Design review of a minibinder against an EexN family lipoprotein

The target is an EexN family lipoprotein from Enterobacteriaceae.

Target sequence: MKSLKYILMGITVLTAAACNAEPEVKTAEWYMQHHDEVLAKYKECKAAQDNSYGGTGYSDDCKNVLKASNQIKDPDFIKALNKVRLEYAKEILNK

Starting binder sequence: MKELIERLKTLSKKEFFKIIKKIAPTKEEMLKLLFDMLIEIVNEPPKSDEDQKKKNQLIDNILDVLVVLKNQ

Predicted structure:
Amino acid sequence: MKSLKYILMGITVLTAAACNAEPEVKTAEWYMQHHDEVLAKYKECKAAQDNSYGGTGYSDDCKNVLKASNQIKDPDFIKALNKVRLEYAKEILNK
Amino acid sequence: MKELIERLKTLSKKEFFKIIKKIAPTKEEMLKLLFDMLIEIVNEPPKSDEDQKKKNQLIDNILDVLVVLKNQ
């Protein structure tokens, strides 16, 4: 699928072991325990969702990232996520 | 603005867009309204865990519509 092309182009370092394999899919429950991973992936997953209009090309890993982003209740996480959301919105508007 | 945000917090993306288009019918008005709304939402402390869940849904709706408008 064309998703492998994007993975190869977007992967910079420690994902070399996964560069020609299917992308790792972590559960939403896993992401609930790994807040920094959600913050790191939010923009790319949200952009993938928004460009796919109903999910084609929008990976299961990203669906779990975005699901967790809406379920994590930690106030420090929510504050950090809202900063990332504003950055994303500004990037959209500046294009 | 607060009353509008409270009304919009539980709406689906389709219902949300329908109301936003009625209030701000031009692309430029809609982009400004949505960004101003986003700023207001992220600066307001949540009233409860349930309120934060509703804010998350509304933020997702705002971002979805922003992308659609900029791609057109």

None of these binders has been made or tested, and every structure and binding outcome is a computed prediction.

1. The binder mutations L38K and V68Y give a design predicted to perform far below the starting one. No reliable bound structure emerges. Leu38 originally rests against the target's Leu86, while Val68 has no consistent partner. Placing a charged lysine against a leucine is the likelier cause, though the two mutations cannot be separated here.

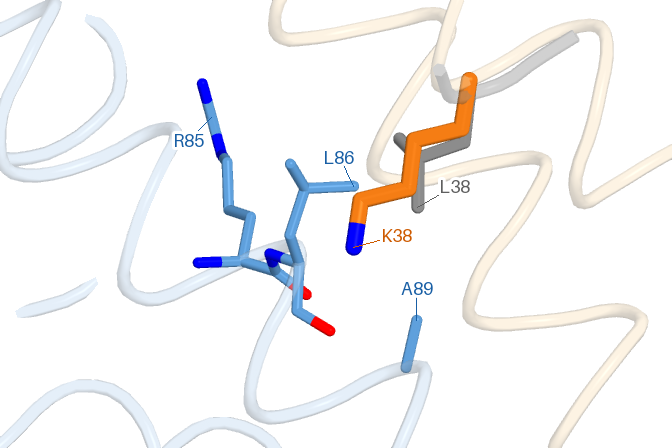
L38K, overlaid on the earlier design's pose near target Arg85, Leu86 and Ala89, with the old side chain gray, the new one orange and target residues blue, as in all close-ups. Dashes in these pictures mark polar contacts in a single prediction; a bond that most other predictions lack is treated as absent in the text.

2. According to the model, N56E with D60S sharply decreases binding, and the binder's placement becomes uncertain. In the starting design, Asn56 hydrogen-bonds to the backbone of target Asn70 and to Arg85, and Asp60 also bonds to Asn70. Glutamate lacks asparagine's hydrogen-bond donor and serine has less reach than aspartate, so this polar network probably suffers.

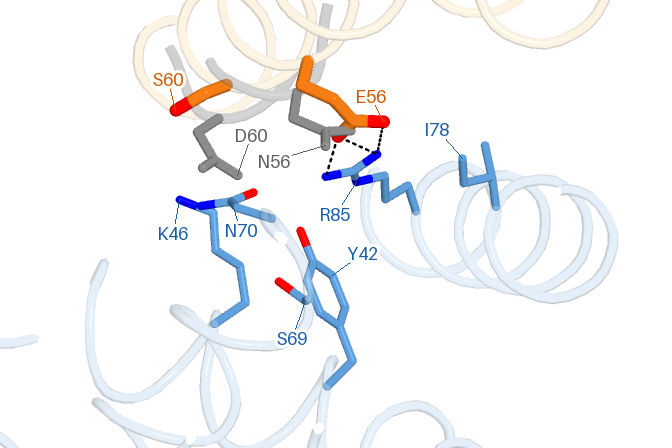
N56E and D60S with target Lys46, Ser69, Asn70 and Arg85.

3. The next design carries D60Y and L66Y, and the predicted outcome is a steep decline, with no dependable pose. Bulky rings replace both the binder's hydrogen-bond partner for target Asn70 and the leucine lying against target Ile92. Either could crowd the interface. The starting binder remains the working design.

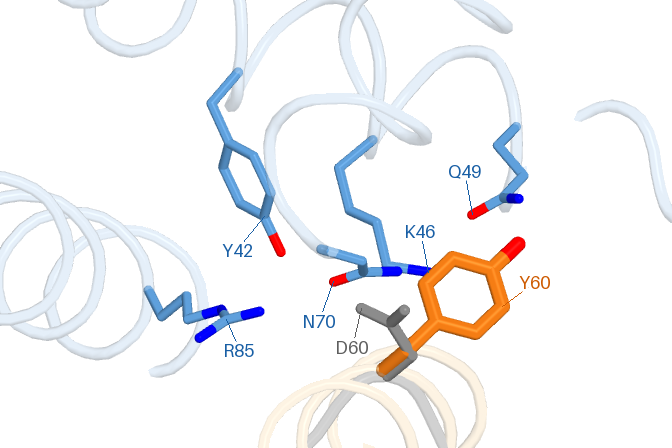
D60Y, overlaid on the earlier design's pose, near target Tyr42, Lys46, Asn70 and Arg85.

4. Judged against the working design, the F35W and Q52I variant has a firmer predicted hold. Trp35 keeps the phenylalanine's contacts with target Ala89, Lys90 and Leu93 and also reaches Leu86. Ile52 retains the contact with target Ile78 and adds Lys73. Both plausibly bury more nonpolar surface, although their separate shares are unknown. This becomes the working design.

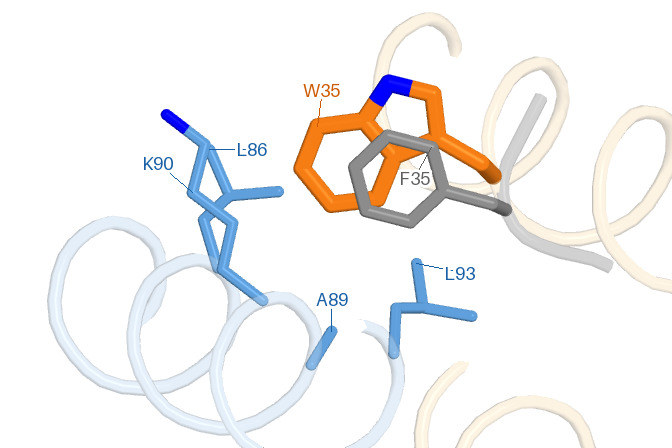
F35W with target Leu86, Ala89, Lys90 and Leu93.

5. For predicted binding, I39T with N56M is strongly detrimental. Ile39 sits against target Leu86, which the smaller threonine only grazes. Met56 lies against target Asn70, Ile78 and Arg85 but makes neither of the asparagine's hydrogen bonds. Elsewhere, the binder loses contacts with Lys73 and part of its grip on Ile92. New contacts, including a salt bridge from Asp60 to target Arg85, apparently fail to compensate.

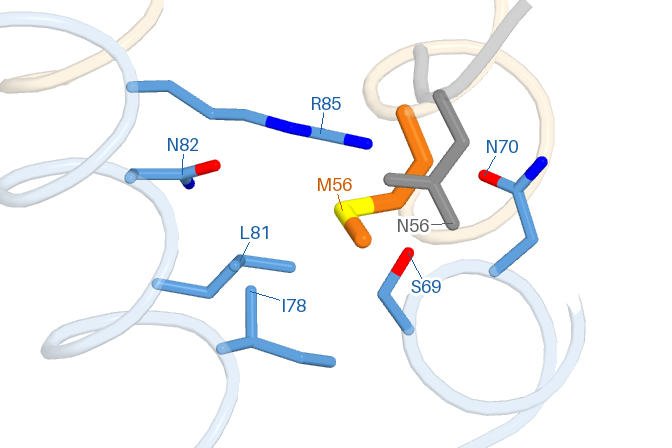
N56M with target Asn70, Ile78, Asn82 and Arg85.

6. The W35R and L38V variant is expected to lose much of its affinity. Of the tryptophan's target partners, Arg35 keeps only Leu93, while Val38 still touches Leu86. The binder shifts, drawing Asp60 and Leu63 toward target Arg85, pulling Ile39 off Leu86 and leaving Lys73 behind. Losing the broad aromatic face probably matters most, but the shorter valine may contribute.

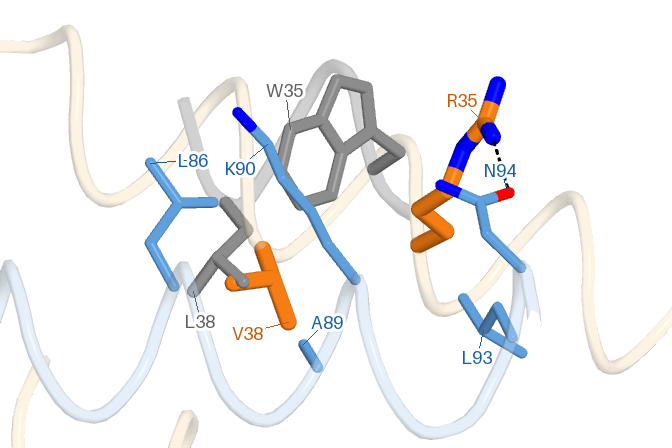
W35R and L38V with target Leu86, Ala89, Lys90 and Leu93.

7. With the single mutation P25G, the binder outperforms the working design in the prediction. Position 25 lies in a loop, and neither residue has a lasting contact with the target. The gains appear in helix 4, where Leu66 now reaches target Ala89 and Lys70 hydrogen-bonds to the backbone of target Leu93. A more flexible loop may let the helices settle differently, though the contacts do not establish this. Gly25 is carried forward.

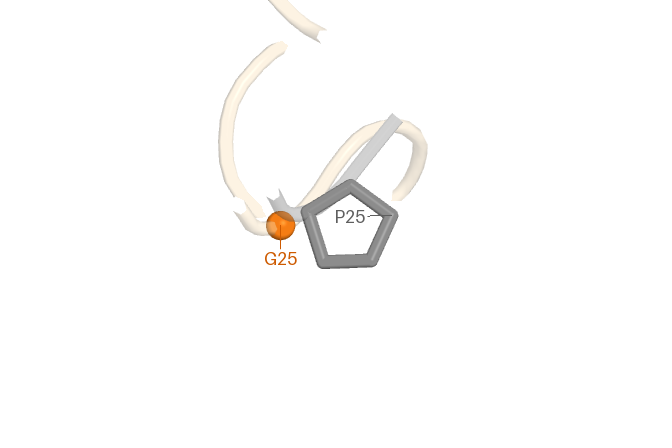
P25G, with no target residue close enough to be drawn.

8. In the model, L38K with L66S greatly decreases binding and leaves no trustworthy pose. The original leucines cover target Leu86 (from position 38) and Ala89 and Ile92 (from position 66), surfaces poorly suited to a charge or a small hydroxyl. Both designs containing L38K fare badly, which casts suspicion on it, but it is never tried alone.

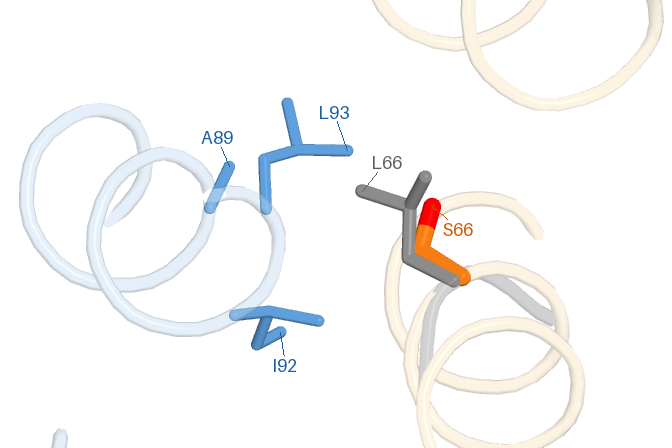
L66S, overlaid on the earlier design's pose, near target Ala89, Ile92 and Leu93.

9. The binder is changed by L31V and I59L, and the predicted result is a decline. Val31 still meets target Leu93 and Leu59 still meets Arg85, but the binder's Leu66 slips off Ala89. Since both mutated positions keep their partners, the cost may lie in finer details of side-chain shape.

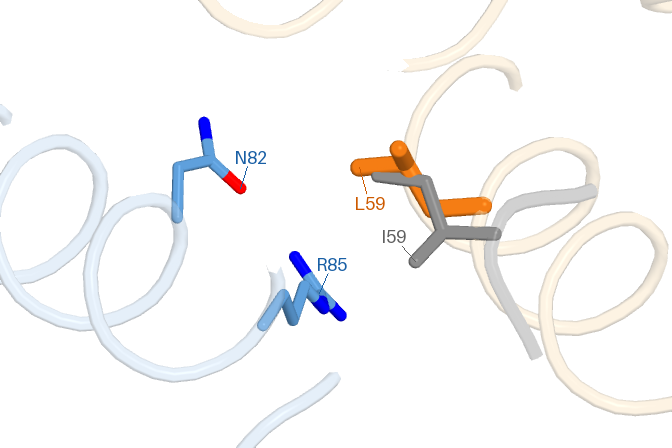
I59L with target Asn82 and Arg85.

10. With I52L and N71D, the modelled hold is about as firm as that of the working design. Leu52 covers target Lys73 and Ile78 just as isoleucine does. At position 71, the binder trades a hydrogen bond to target Asn51 for one to Tyr53 and a salt bridge with Lys95. The added charge pair brings no evident net gain, and neither mutation is kept.

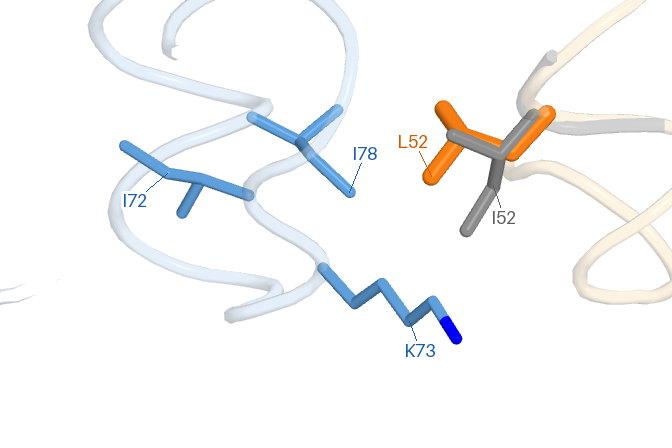
I52L with target Ile72, Lys73 and Ile78.

11. On its own, I59L is detrimental to predicted binding. Leucine remains against target Arg85, which also gains a salt bridge with the binder's Asp60 and a contact with Leu63, while Ile39 loses target Leu86. Moving the side chain's branch point outward may tilt the binder away from that leucine. This mutation could account for the decline in design 9 without any contribution from L31V.

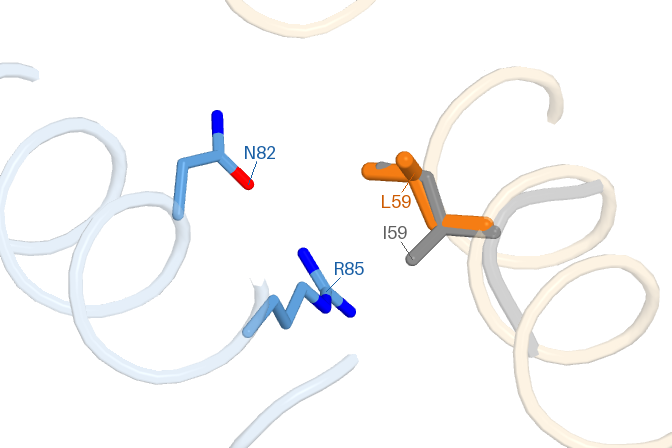
I59L alone, beside target Asn82 and Arg85.

12. The V42F and L63G variant is predicted to lose a great deal of affinity, and its position on the target is unresolved. Val42 normally fits against target Asn82 and Leu86, where a phenyl ring may be too large. Leu63 spans target Lys46, Tyr88 and Ala89; glycine removes that side chain and also tends to destabilize helices. Either change could be responsible.

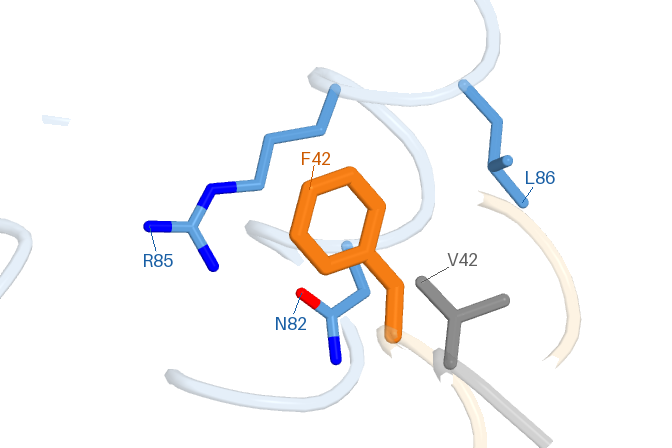
V42F with target Asn82, Arg85 and Leu86.

13. The design with I59V and D60M roughly matches the working design in the prediction and is not adopted. Val59 stays against target Arg85, and its branching next to the backbone, shared with isoleucine, may explain why it fares better than leucine. Met60 keeps the aspartate's contact with target Lys46 but gives up the hydrogen bond to Asn70, and Leu66 loses target Ile92. The Asp60 bond thus looks dispensable, shifting suspicion in design 2 toward N56E.

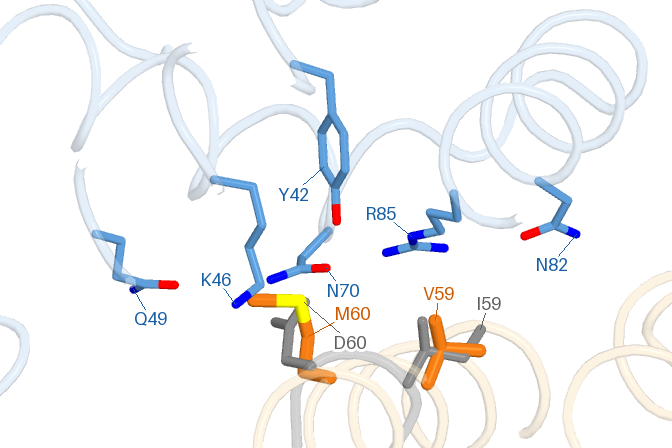
I59V and D60M with target Lys46, Asn70, Asn82 and Arg85.

14. According to the model, V42Q decreases binding. Glutamine touches the same target residues as valine, Asn82 and Leu86, so the contacts alone do not explain the loss. A longer, flexible side chain may fit this spot less snugly than a compact one.

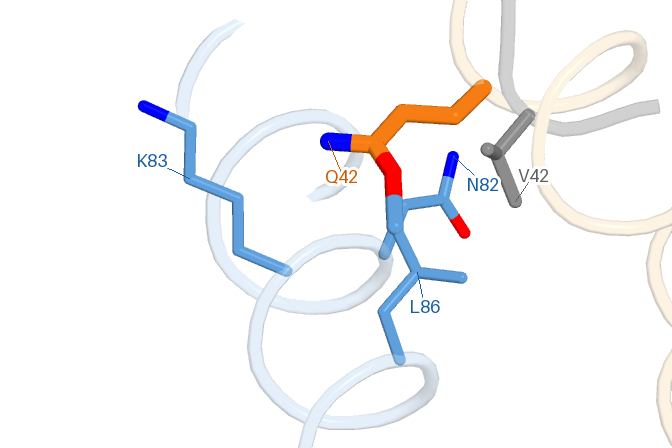
V42Q with target Asn82, Lys83 and Leu86.

15. The mutations W35Y and D49Y are made together, and predicted binding declines. Tyr35 holds target Lys90 and Leu93 but no longer reaches Leu86 or Ala89. Tyr49 lies against target Lys73 as the aspartate does, though without a complementary charge. The reduced coverage at position 35 is the more visible loss, consistent with design 6.

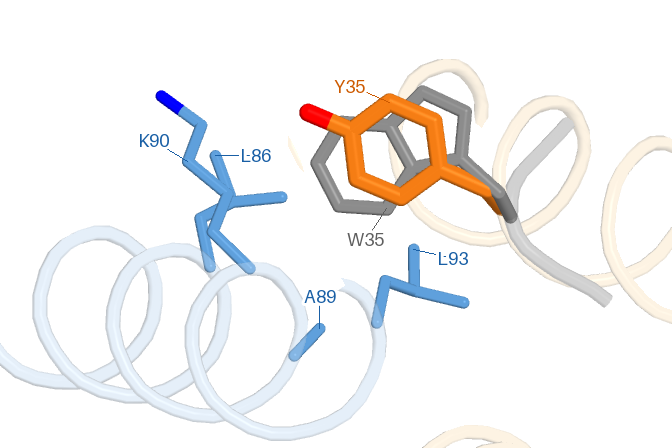
W35Y with target Leu86, Ala89, Lys90 and Leu93.

16. Compared with the working design, the V42T and L66I variant has a firmer modelled hold. Thr42 preserves valine's shape and its contacts with target Asn82 and Leu86, suggesting that size matters more here than polarity. Ile66 keeps target Ile92 and exchanges Ala89 for Leu93, a larger nonpolar partner, while the binder's Leu63 loses Tyr88. Neither mutation can be credited separately, and both are kept.

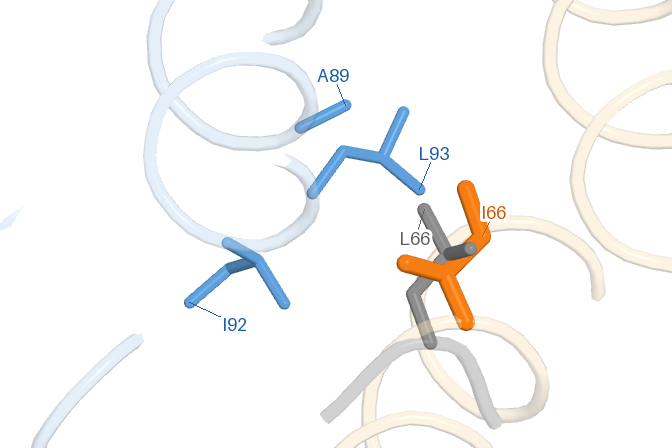
L66I with target Ala89, Ile92 and Leu93.

Design 16 is the best overall. It carries P25G, F35W, V42T, Q52I and L66I, and is predicted to bind far better than the starting binder, with a confidently modelled interface.

Final binder sequence: MKELIERLKTLSKKEFFKIIKKIAGTKEEMLKLLWDMLIEITNEPPKSDEDIKKKNQLIDNILDVIVVLKNQ

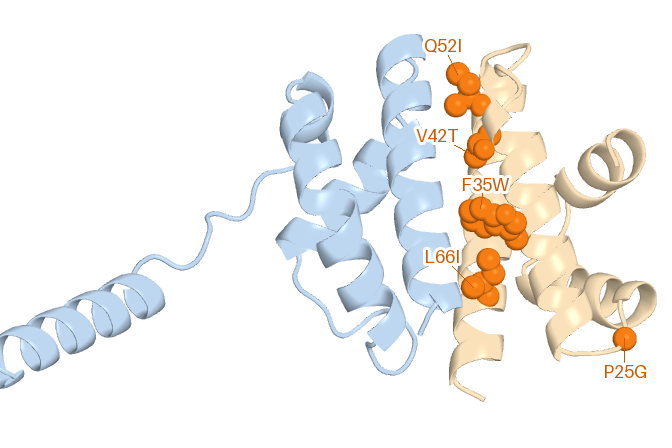
The final complex, with the target pale blue, the binder pale orange and side chains that differ from the start shown as orange spheres.

The predictions favor a binder that covers the target's helical stretch of Leu86, Ala89, Ile92 and Leu93 with well-fitted nonpolar side chains. On binder helix 3, that means tryptophan at 35, aliphatic residues at 31, 38 and 39, and a compact branched residue such as threonine or valine at 42. On helix 4, Leu63, Ile66 and Val67 extend this cover. Isoleucine or leucine at 52 suits target Lys73 and Ile78, and isoleucine or valine at 59 suits Arg85. Away from the interface, glycine is favored over proline at 25.

Among the polar contacts, Asn56 looks most worth keeping, as it links target Asn70 and Arg85, although it is only ever changed alongside another residue. The final binder also pairs Asp49 with target Lys73 and Asp64 with Lys46, and its Lys70 bonds to the target backbone at Leu93 and Lys95. Position 60 appears to accept methionine, and extra salt bridges do not guarantee a gain.

The predictions argue most directly against glutamine at 42 and leucine at 59. With less certainty, because the mutations come in pairs, they also disfavor positive charges at 35 or 38, smaller polar residues at 39 or 66, aromatic rings at 42, 60 or 66, and glycine at 63.